The target was a 2'-5' RNA ligase family protein from Micrococcales.

Target sequence: MGASESPLSRAVSVSPTILPGKSYLSLILEVPDDVQDAVMNWRRQHGAAEGYPPHITVFISELGEKPYVEANRFLREMRSELRGRGPAEIALSGTGTFRPISDVVYLALARGSDFLNHLHEQCRRIRNSASPFMFHPHMTIVQNERRQLLEAAFRAFDAFEAHFTVHRACAFLSDEEGWTHLGNISFD

Starting binder sequence: SREENLKRKIKANEAFEKAVNDYLKKYGDGDEGEALAQLYKELMEYQQTYENIRKEYKAEQAK

Modelled complex:
């Protein structure tokens, strides 16, 4: 194995990497356009991979042989469980990192972690999580980039703050071809 | 100050990196399951330290 890709860092990703030939159920919270734009503009200006729009991951689970059947069942059960839960208040404030365990620099949650932890636990009652690590709510700024770029993001967003209300979670099928929207789960 | 808070977060991450690297040097070719459990513990302790730094900074900003 290569030094930059030790088995431990690949095996313990807080945000699991999509493996070839695999598909995943991804449940996320959306963030406002101005937050998305700040991160996407920074990525573009610094030559970082643009990736998917910034979001807050709630849950990721590997899908099996019938991914749409499995995903629709999950959505049906979660809709039943989550009616009337929201809305949720989210505050993002400053940066953190999971290095060296995972090459991720993120915006930390100052508000909303309890809601996200509860939501994540509800998901785990239905399906196994793709990550072996305990869930830690965050919004990824950059990941899987050279150390100097990760450090630049860590510094650049250190004073960034945002506060917003979320009313739903959004489910996607994620694979090598990208993200396919499967549906939403309203908290209202 | 903002610069001092950033220095504290960087120092905390450097300590975490050292702890992880020291463990991996000692552990060598041990059981991957045991290695994951120890790294999980280190990550939890680091996240607590990081959260304390953040709370102290936010309290200073409120003055």
């Amino acid at each position: 194995m290569g030094a930059s890709e030790s088995p431990l860092s690949r095996a313990v990703s807080v945000s699991p990497t999509i493996l070839p030939g695999k598909s995943y159920l991804s449940l996320i919270l959306e963030v406002p356009d101005d937050v998305q734009d700040a991160v996407m503009n920074w990525r573009r200006q610094h030559g970082a991979a643009e990736g998917y729009p910034p979001h807050i991951t709630v849950f990721i689970s590997e899908l099996g042989e019938k991914p749409y059947v499995e995903a629709n069942r999950f959505l049906r059960e979660m809709r039943s469980e989550l009616r009337g839960r929201g809305p949720a208040e989210i505050a993002l404030s400053g940066t953190g990192t999971f290095r060296p365990i995972s090459d991720v620099v993120y915006l930390a949650l100052a508000r909303g972690s309890d809601f996200l932890n509860h939501l994540h636990e509800q998901c785990r009652r239905i399906r196994n999580s793709a990550s072996p690590f305990m869930f830690h709510p965050h919004m990824t700024i950059v990941q899987n980039e050279r150390r100097q770029l990760l450090e630049a993001a860590f510094r650049a967003f250190d004073a960034f703050e945002a506060h917003f209300t979320v009313h739903r979670a959004c489910a996607f099928l994620s694979d090598e071809e990208g993200w396919t929207h499967l549906g939403n789960i309203s908290f209202d | 100050s903002r610069e001092e808070n950033l220095k504290r977060k960087i120092k905390a991450n450097e300590a975490f990196e050292k702890a992880v690297n020291d463990y991996l040097k000692k552990y060598g070719d041990g059981d991957e399951g045991e290695a994951l459990a120890q790294l999980y513990k280190e990550l939890m302790e680091y996240q607590q330290t990081y959260e304390n730094i953040r709370k102290e900074y936010k309290a200073e900003q409120a003055k």

All structures and outcomes here came from computed predictions, and no affinity was measured.

## Candidate 1: R2L and L6K

Swapping R2L and L6K in the binder's first helix decreased predicted affinity. R2 had formed a salt bridge with target D158 and touched A159, while L6 had rested against target F154, R155 and D158. The pair removed a charge partner and put a charge beside an aromatic ring. Either could explain why the candidate could not be placed reliably on the target.

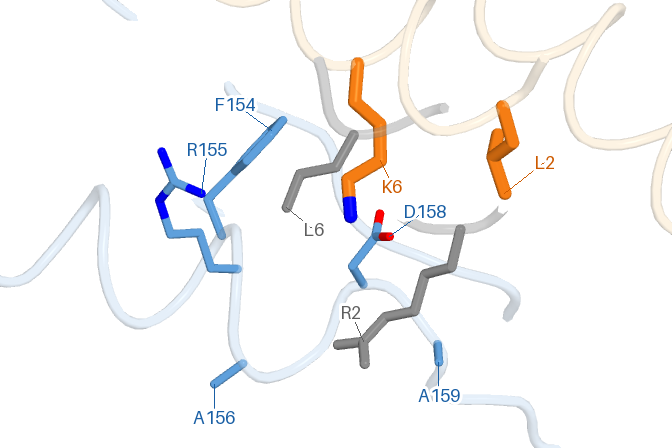
R2L and L6K laid onto the parent's pose near target F154, R155 and D158, with old side chains gray, new ones orange and target residues blue. The close-ups each come from a single predicted structure, whose polar contacts are dashed; the description keeps to bonds found in a majority of the models.

## Candidate 2: Y46S

Predicted affinity fell with Y46S, in the second helix. The tyrosine had lain against target T97 and hydrogen-bonded to its backbone. Serine kept a hydroxyl but was probably too short to reach that partner, and the binding position became uncertain. The starting design remained the parent sequence.

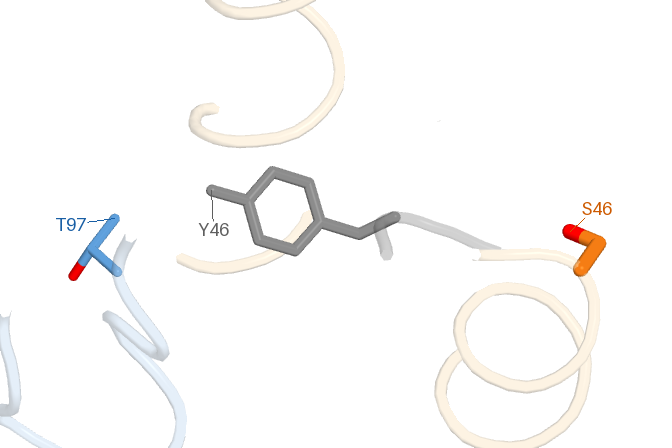
Y46S laid onto the parent's pose beside target T97.

## Candidate 3: Q47I

Q47I, in the second helix, increased predicted affinity greatly. Glutamine had hydrogen-bonded to target Y106 and H136. Isoleucine gave up those bonds but stayed against H136 and reached target F98. Nearby, binder E51 met target H136, and binder R54 traded contact with target A110 for a bond to the L109 backbone.

Burying a polar group costs it its bonds to water, so this aromatic patch plausibly suited a hydrocarbon side chain better. This candidate became the parent sequence.

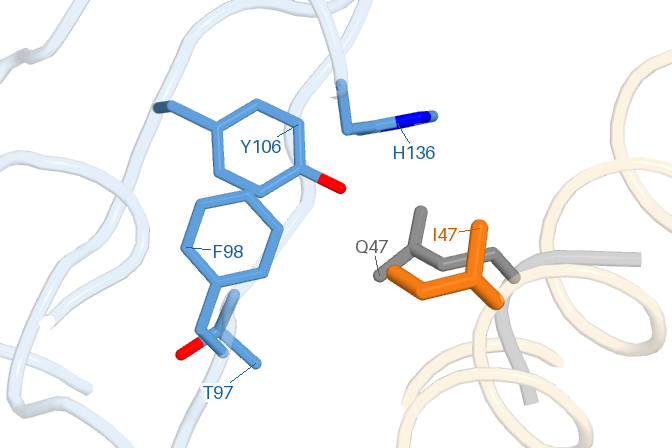
Q47I among target T97, F98, Y106 and H136.

## Candidate 4: K9Y

The first-helix swap K9Y caused a large decrease in predicted affinity. Lysine had hydrogen-bonded to both the backbone and side chain of target T95, leaned on F154 and paired with D158. A rigid, neutral tyrosine presumably could not replace a flexible chain with a charged tip, and no dependable binding arrangement emerged.

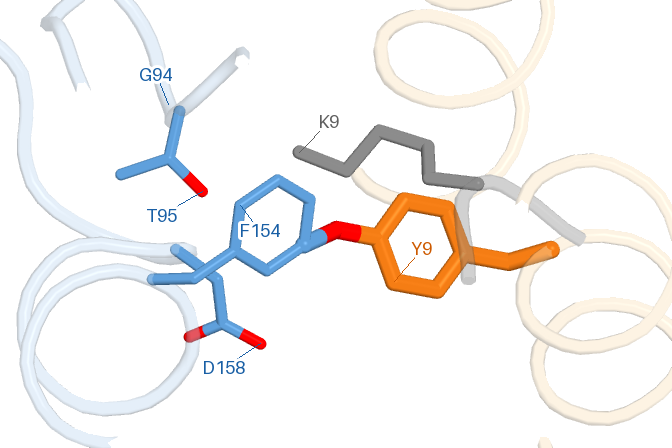
K9Y near target T95, F154 and D158.

## Candidate 5: R2I and E32S

Together, R2I in the first helix and E32S in the second sharply lowered predicted affinity. In the parent sequence, R2 had touched target A159, and E32 had formed a salt bridge with target R10. Losing either charged side chain might have unsettled the complex, whose geometry was now uncertain, but their effects could not be separated.

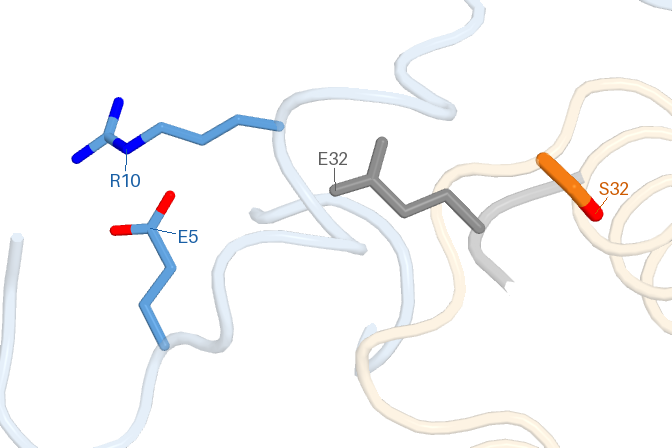
E32S near target E5 and R10.

## Candidate 6: Y40M

Y40M, in the second helix, left predicted affinity about the same. Tyrosine had contacted target F133 and M134 and bonded to the M134 backbone. Methionine lost that bond and lay against target P132 and F133. Among other shifts, binder R2 regained its salt bridge with target D158, while binder R54 lost its bond to target L109. Gains and losses may have cancelled, and the swap was not kept.

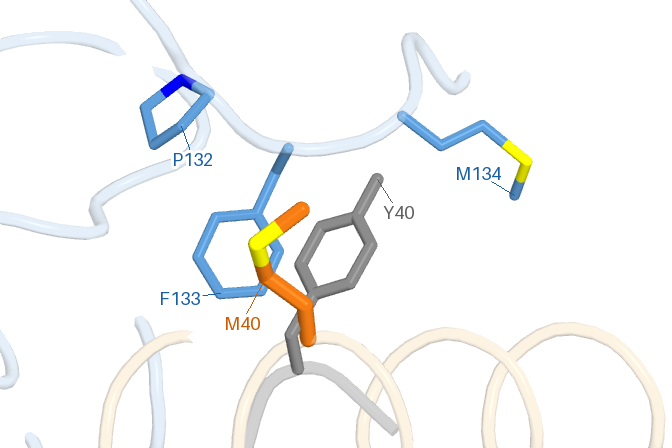
Y40M beside target P132, F133 and M134.

## Candidate 7: I10K and I47V

Predicted affinity dropped steeply when I10K in the first helix was combined with I47V in the second. I10 had rested on target F154, whereas lysine found no lasting partner. The smaller valine kept target H136 and touched M134 but no longer reached F98. Each swap thus withdrew a nonpolar contact from a phenylalanine, and either could have driven the decrease.

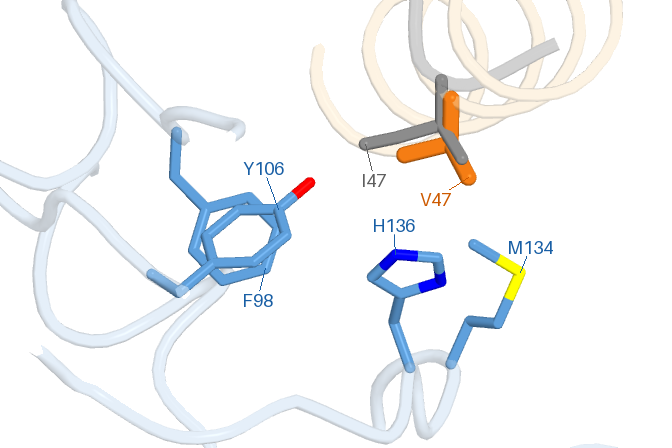
I47V among target F98, Y106, M134 and H136.

## Candidate 8: V20F

With V20F, in the first helix, predicted affinity decreased greatly. Phenylalanine touched the same target loop residues as valine, P100 and I101. Elsewhere, binder Y50 gained target F154 and binder E51 lost target H136. These contacts did not explain so large a fall, although the ring may have been too bulky beside the loop.

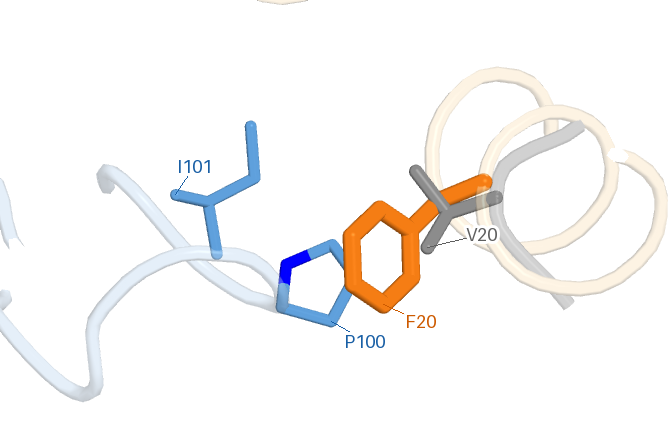
V20F against target P100 and I101.

## Candidate 9: Y40N

The second-helix swap Y40N raised predicted affinity. Tyrosine had bonded to the backbone of target M134, while asparagine bonded to the backbones of both P132 and M134 and still touched F133. Binder L36 and L39 also settled against this loop, although a few contacts elsewhere were lost.

Since methionine had brought no gain, the benefit probably came from matching a short amide to the loop's backbone, rather than simply from removing the ring. Y40N joined Q47I in the parent sequence.

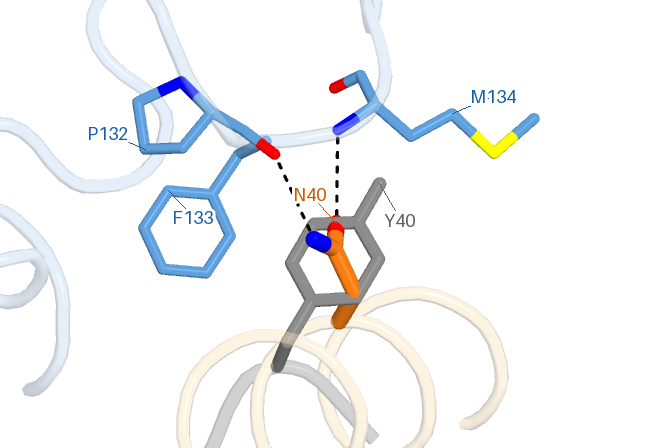
Y40N beside target P132, F133 and M134.

## Candidate 10: A35V and Y50L

A35V and Y50L, both in the second helix, increased predicted affinity. Binder position 35 had no consistent target contact before or after. Y50 had lain on target T95 and G96 and bonded to their backbones, whereas leucine only grazed G96, T97 and Y106.

The contacts did not account for the gain. Leucine's preference for helices might have contributed, but neither swap was tested alone. Both entered the parent sequence.

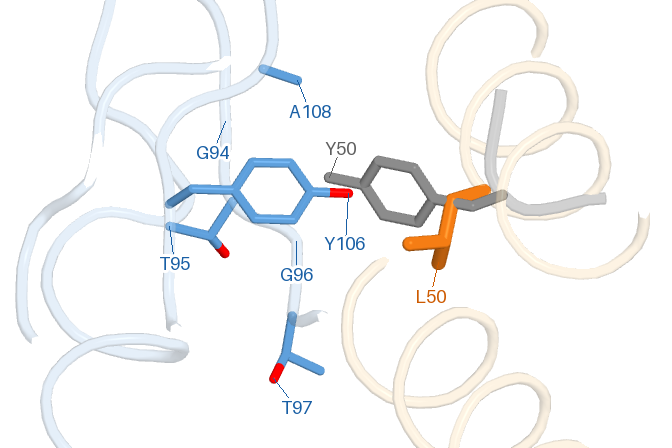
Y50L near target T95, G96, T97 and Y106.

## Candidate 11: V20Y and R54F

Pairing V20Y in the first helix with R54F in the second produced a large drop in predicted affinity. Valine had touched target P100, and tyrosine touched both P100 and I101. Binder position 54 moved from target A110 to S93 and G94. The result echoed V20F, suggesting again that a ring fitted poorly at position 20, though R54F could have shared the cost.

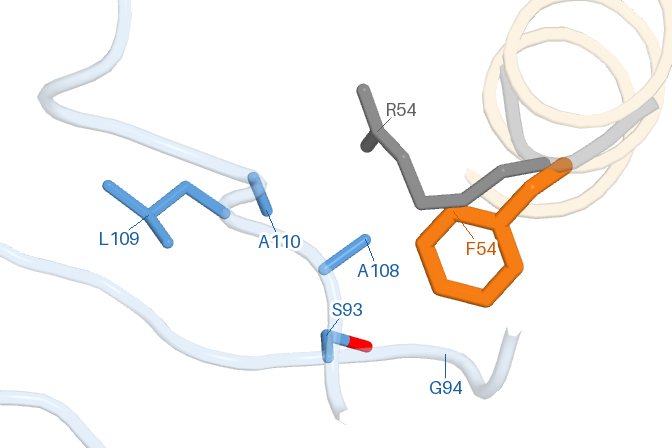
R54F near target S93, G94 and A110.

## Candidate 12: K7E and M44Q

Predicted affinity held roughly steady with K7E in the first helix and M44Q in the second. Neither residue at binder position 7 engaged the target consistently. Glutamine, similar in length to methionine, preserved the contact with target M134, which may explain the tolerance. Neither swap was retained.

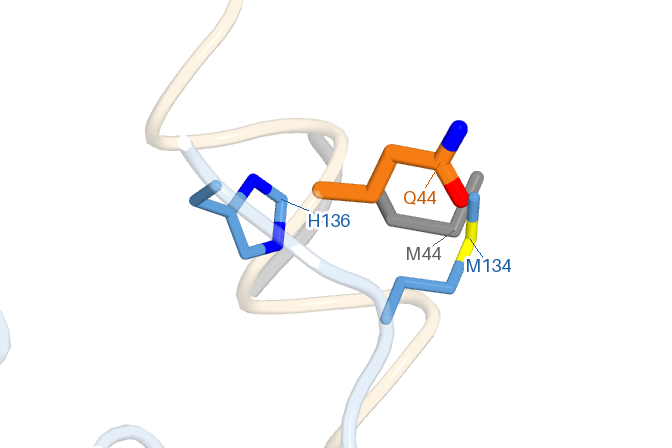
M44Q beside target M134 and H136.

## Candidate 13: K7E

On its own, K7E also made little difference to predicted affinity. The glutamate only brushed target R155, forming no salt bridge despite their opposite charges. Other contacts shifted, with target F98 gaining binder F16 and losing binder I47. Position 7 appeared too peripheral for this charge reversal to matter, and the parent sequence stood.

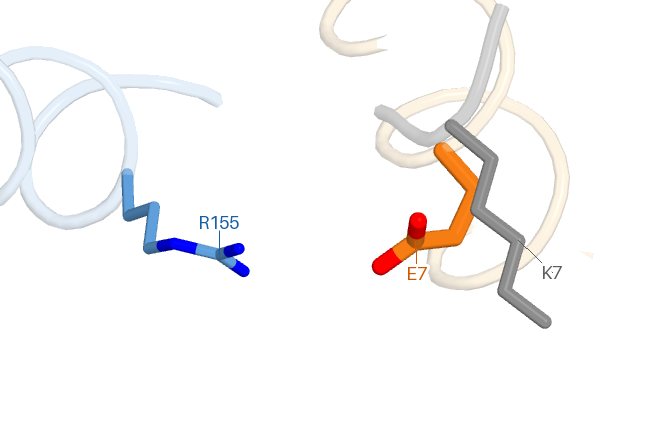
K7E near target R155.

## Candidate 14: I10E and L36Q

I10E in the first helix and L36Q in the second left predicted affinity essentially unchanged. Glutamate kept isoleucine's contact with target F154 and added a salt bridge to R155, while glutamine kept target P132 and added F133. The cost of partly burying polar groups may have offset these additions. The pair was not carried forward.

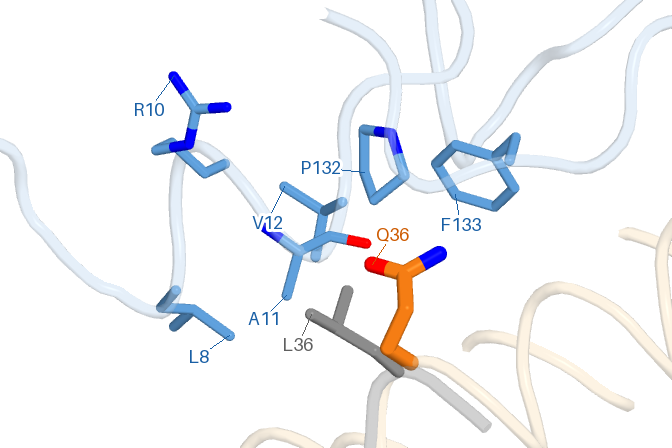
L36Q near target A11, P132 and F133.

## Candidate 15: K9N

K9N, in the first helix, sharply decreased predicted affinity. Asparagine could still form hydrogen bonds, but it lacked the charge to pair with target D158 and probably the reach to link T95 and F154. As with K9Y, the binder had no reliable placement, suggesting that the site depended on lysine's combination of length and charge.

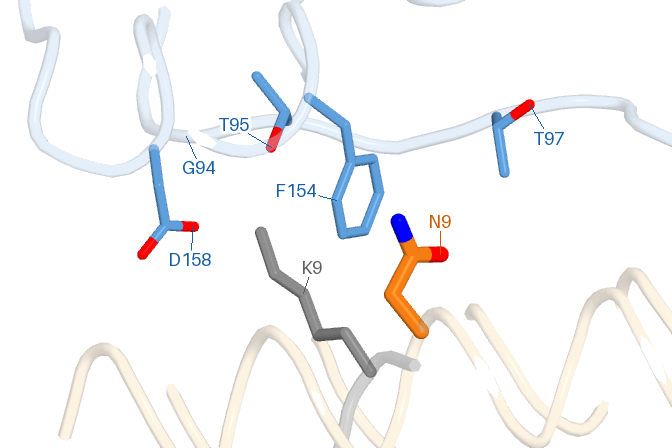
K9N laid onto the parent's pose near target T95, F154 and D158.

## Candidate 16: E51R

Reversing a second-helix charge with E51R had no clear effect on predicted affinity. Glutamate had only skimmed target A108 and L109, and arginine made no persistent contact. Binder R54 also lost touch with target A110. This edge of the interface seemed to contribute little, and the swap was not kept.

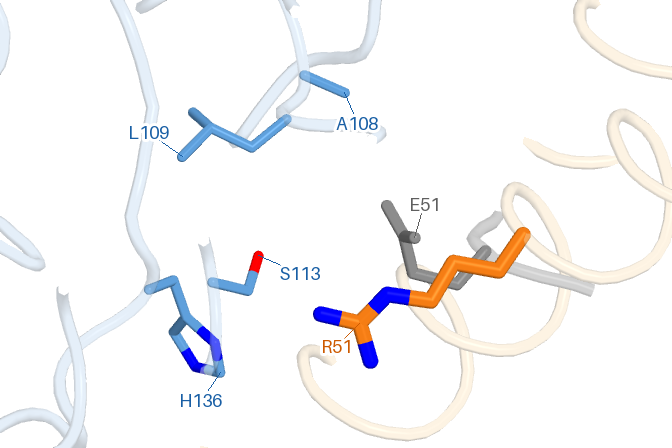
E51R near target A108, L109 and H136.

## Candidate 17: E17L and I47H

Predicted affinity fell greatly with E17L in the first helix and I47H in the second. E17 had formed salt bridges with target R99 and R147 and touched P100, while I47 had sat against target F98 and H136. Leucine could not pair with arginines, and histidine returned polarity to a site that had favored isoleucine. Either might have left the binding geometry unresolved.

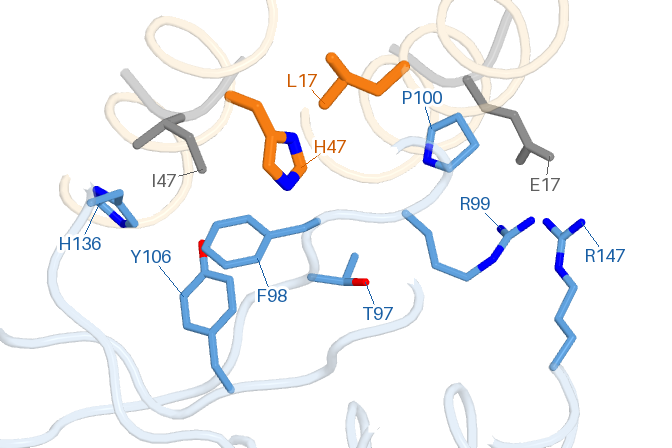
E17L and I47H laid onto the parent's pose near target F98, R99, H136 and R147.

## What the predictions favored

Candidate 10 was the best overall. It carried A35V, Y40N, Q47I and Y50L, and its predicted affinity was far above the start's, with a confidently modelled interface.

Final binder sequence: SREENLKRKIKANEAFEKAVNDYLKKYGDGDEGEVLAQLNKELMEYIQTLENIRKEYKAEQAK

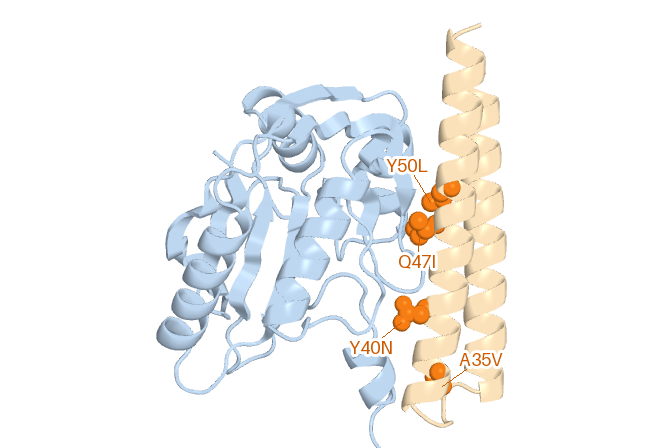
The whole final complex, with the target pale blue, the binder pale orange and side chains that differ from the start as orange spheres.

On the binder's first helix, the predictions favored a long, positive K9 linking target T95, F154 and D158, and a compact V20 against target P100. Evidence from paired swaps more tentatively supported R2 near target D158, nonpolar L6 on target F154, and acidic E17 between target R99 and R147.

On the second helix, they favored hydrophobic I47 against target F98 and H136, along with side chains able to bond to the target's backbone: the short amide of N40 for P132 and M134, and the far-reaching hydroxyl of Y46 for T97. Binder V35 and L50 were supported only as a pair, while positions 7, 36, 44 and 51 tolerated the swaps tried.

The predictions argued against replacing binder K9, shrinking Y46 to serine or putting an aromatic ring at position 20. Lysine at position 10 and valine or histidine at position 47 also looked unfavorable, though each was tried only alongside another swap.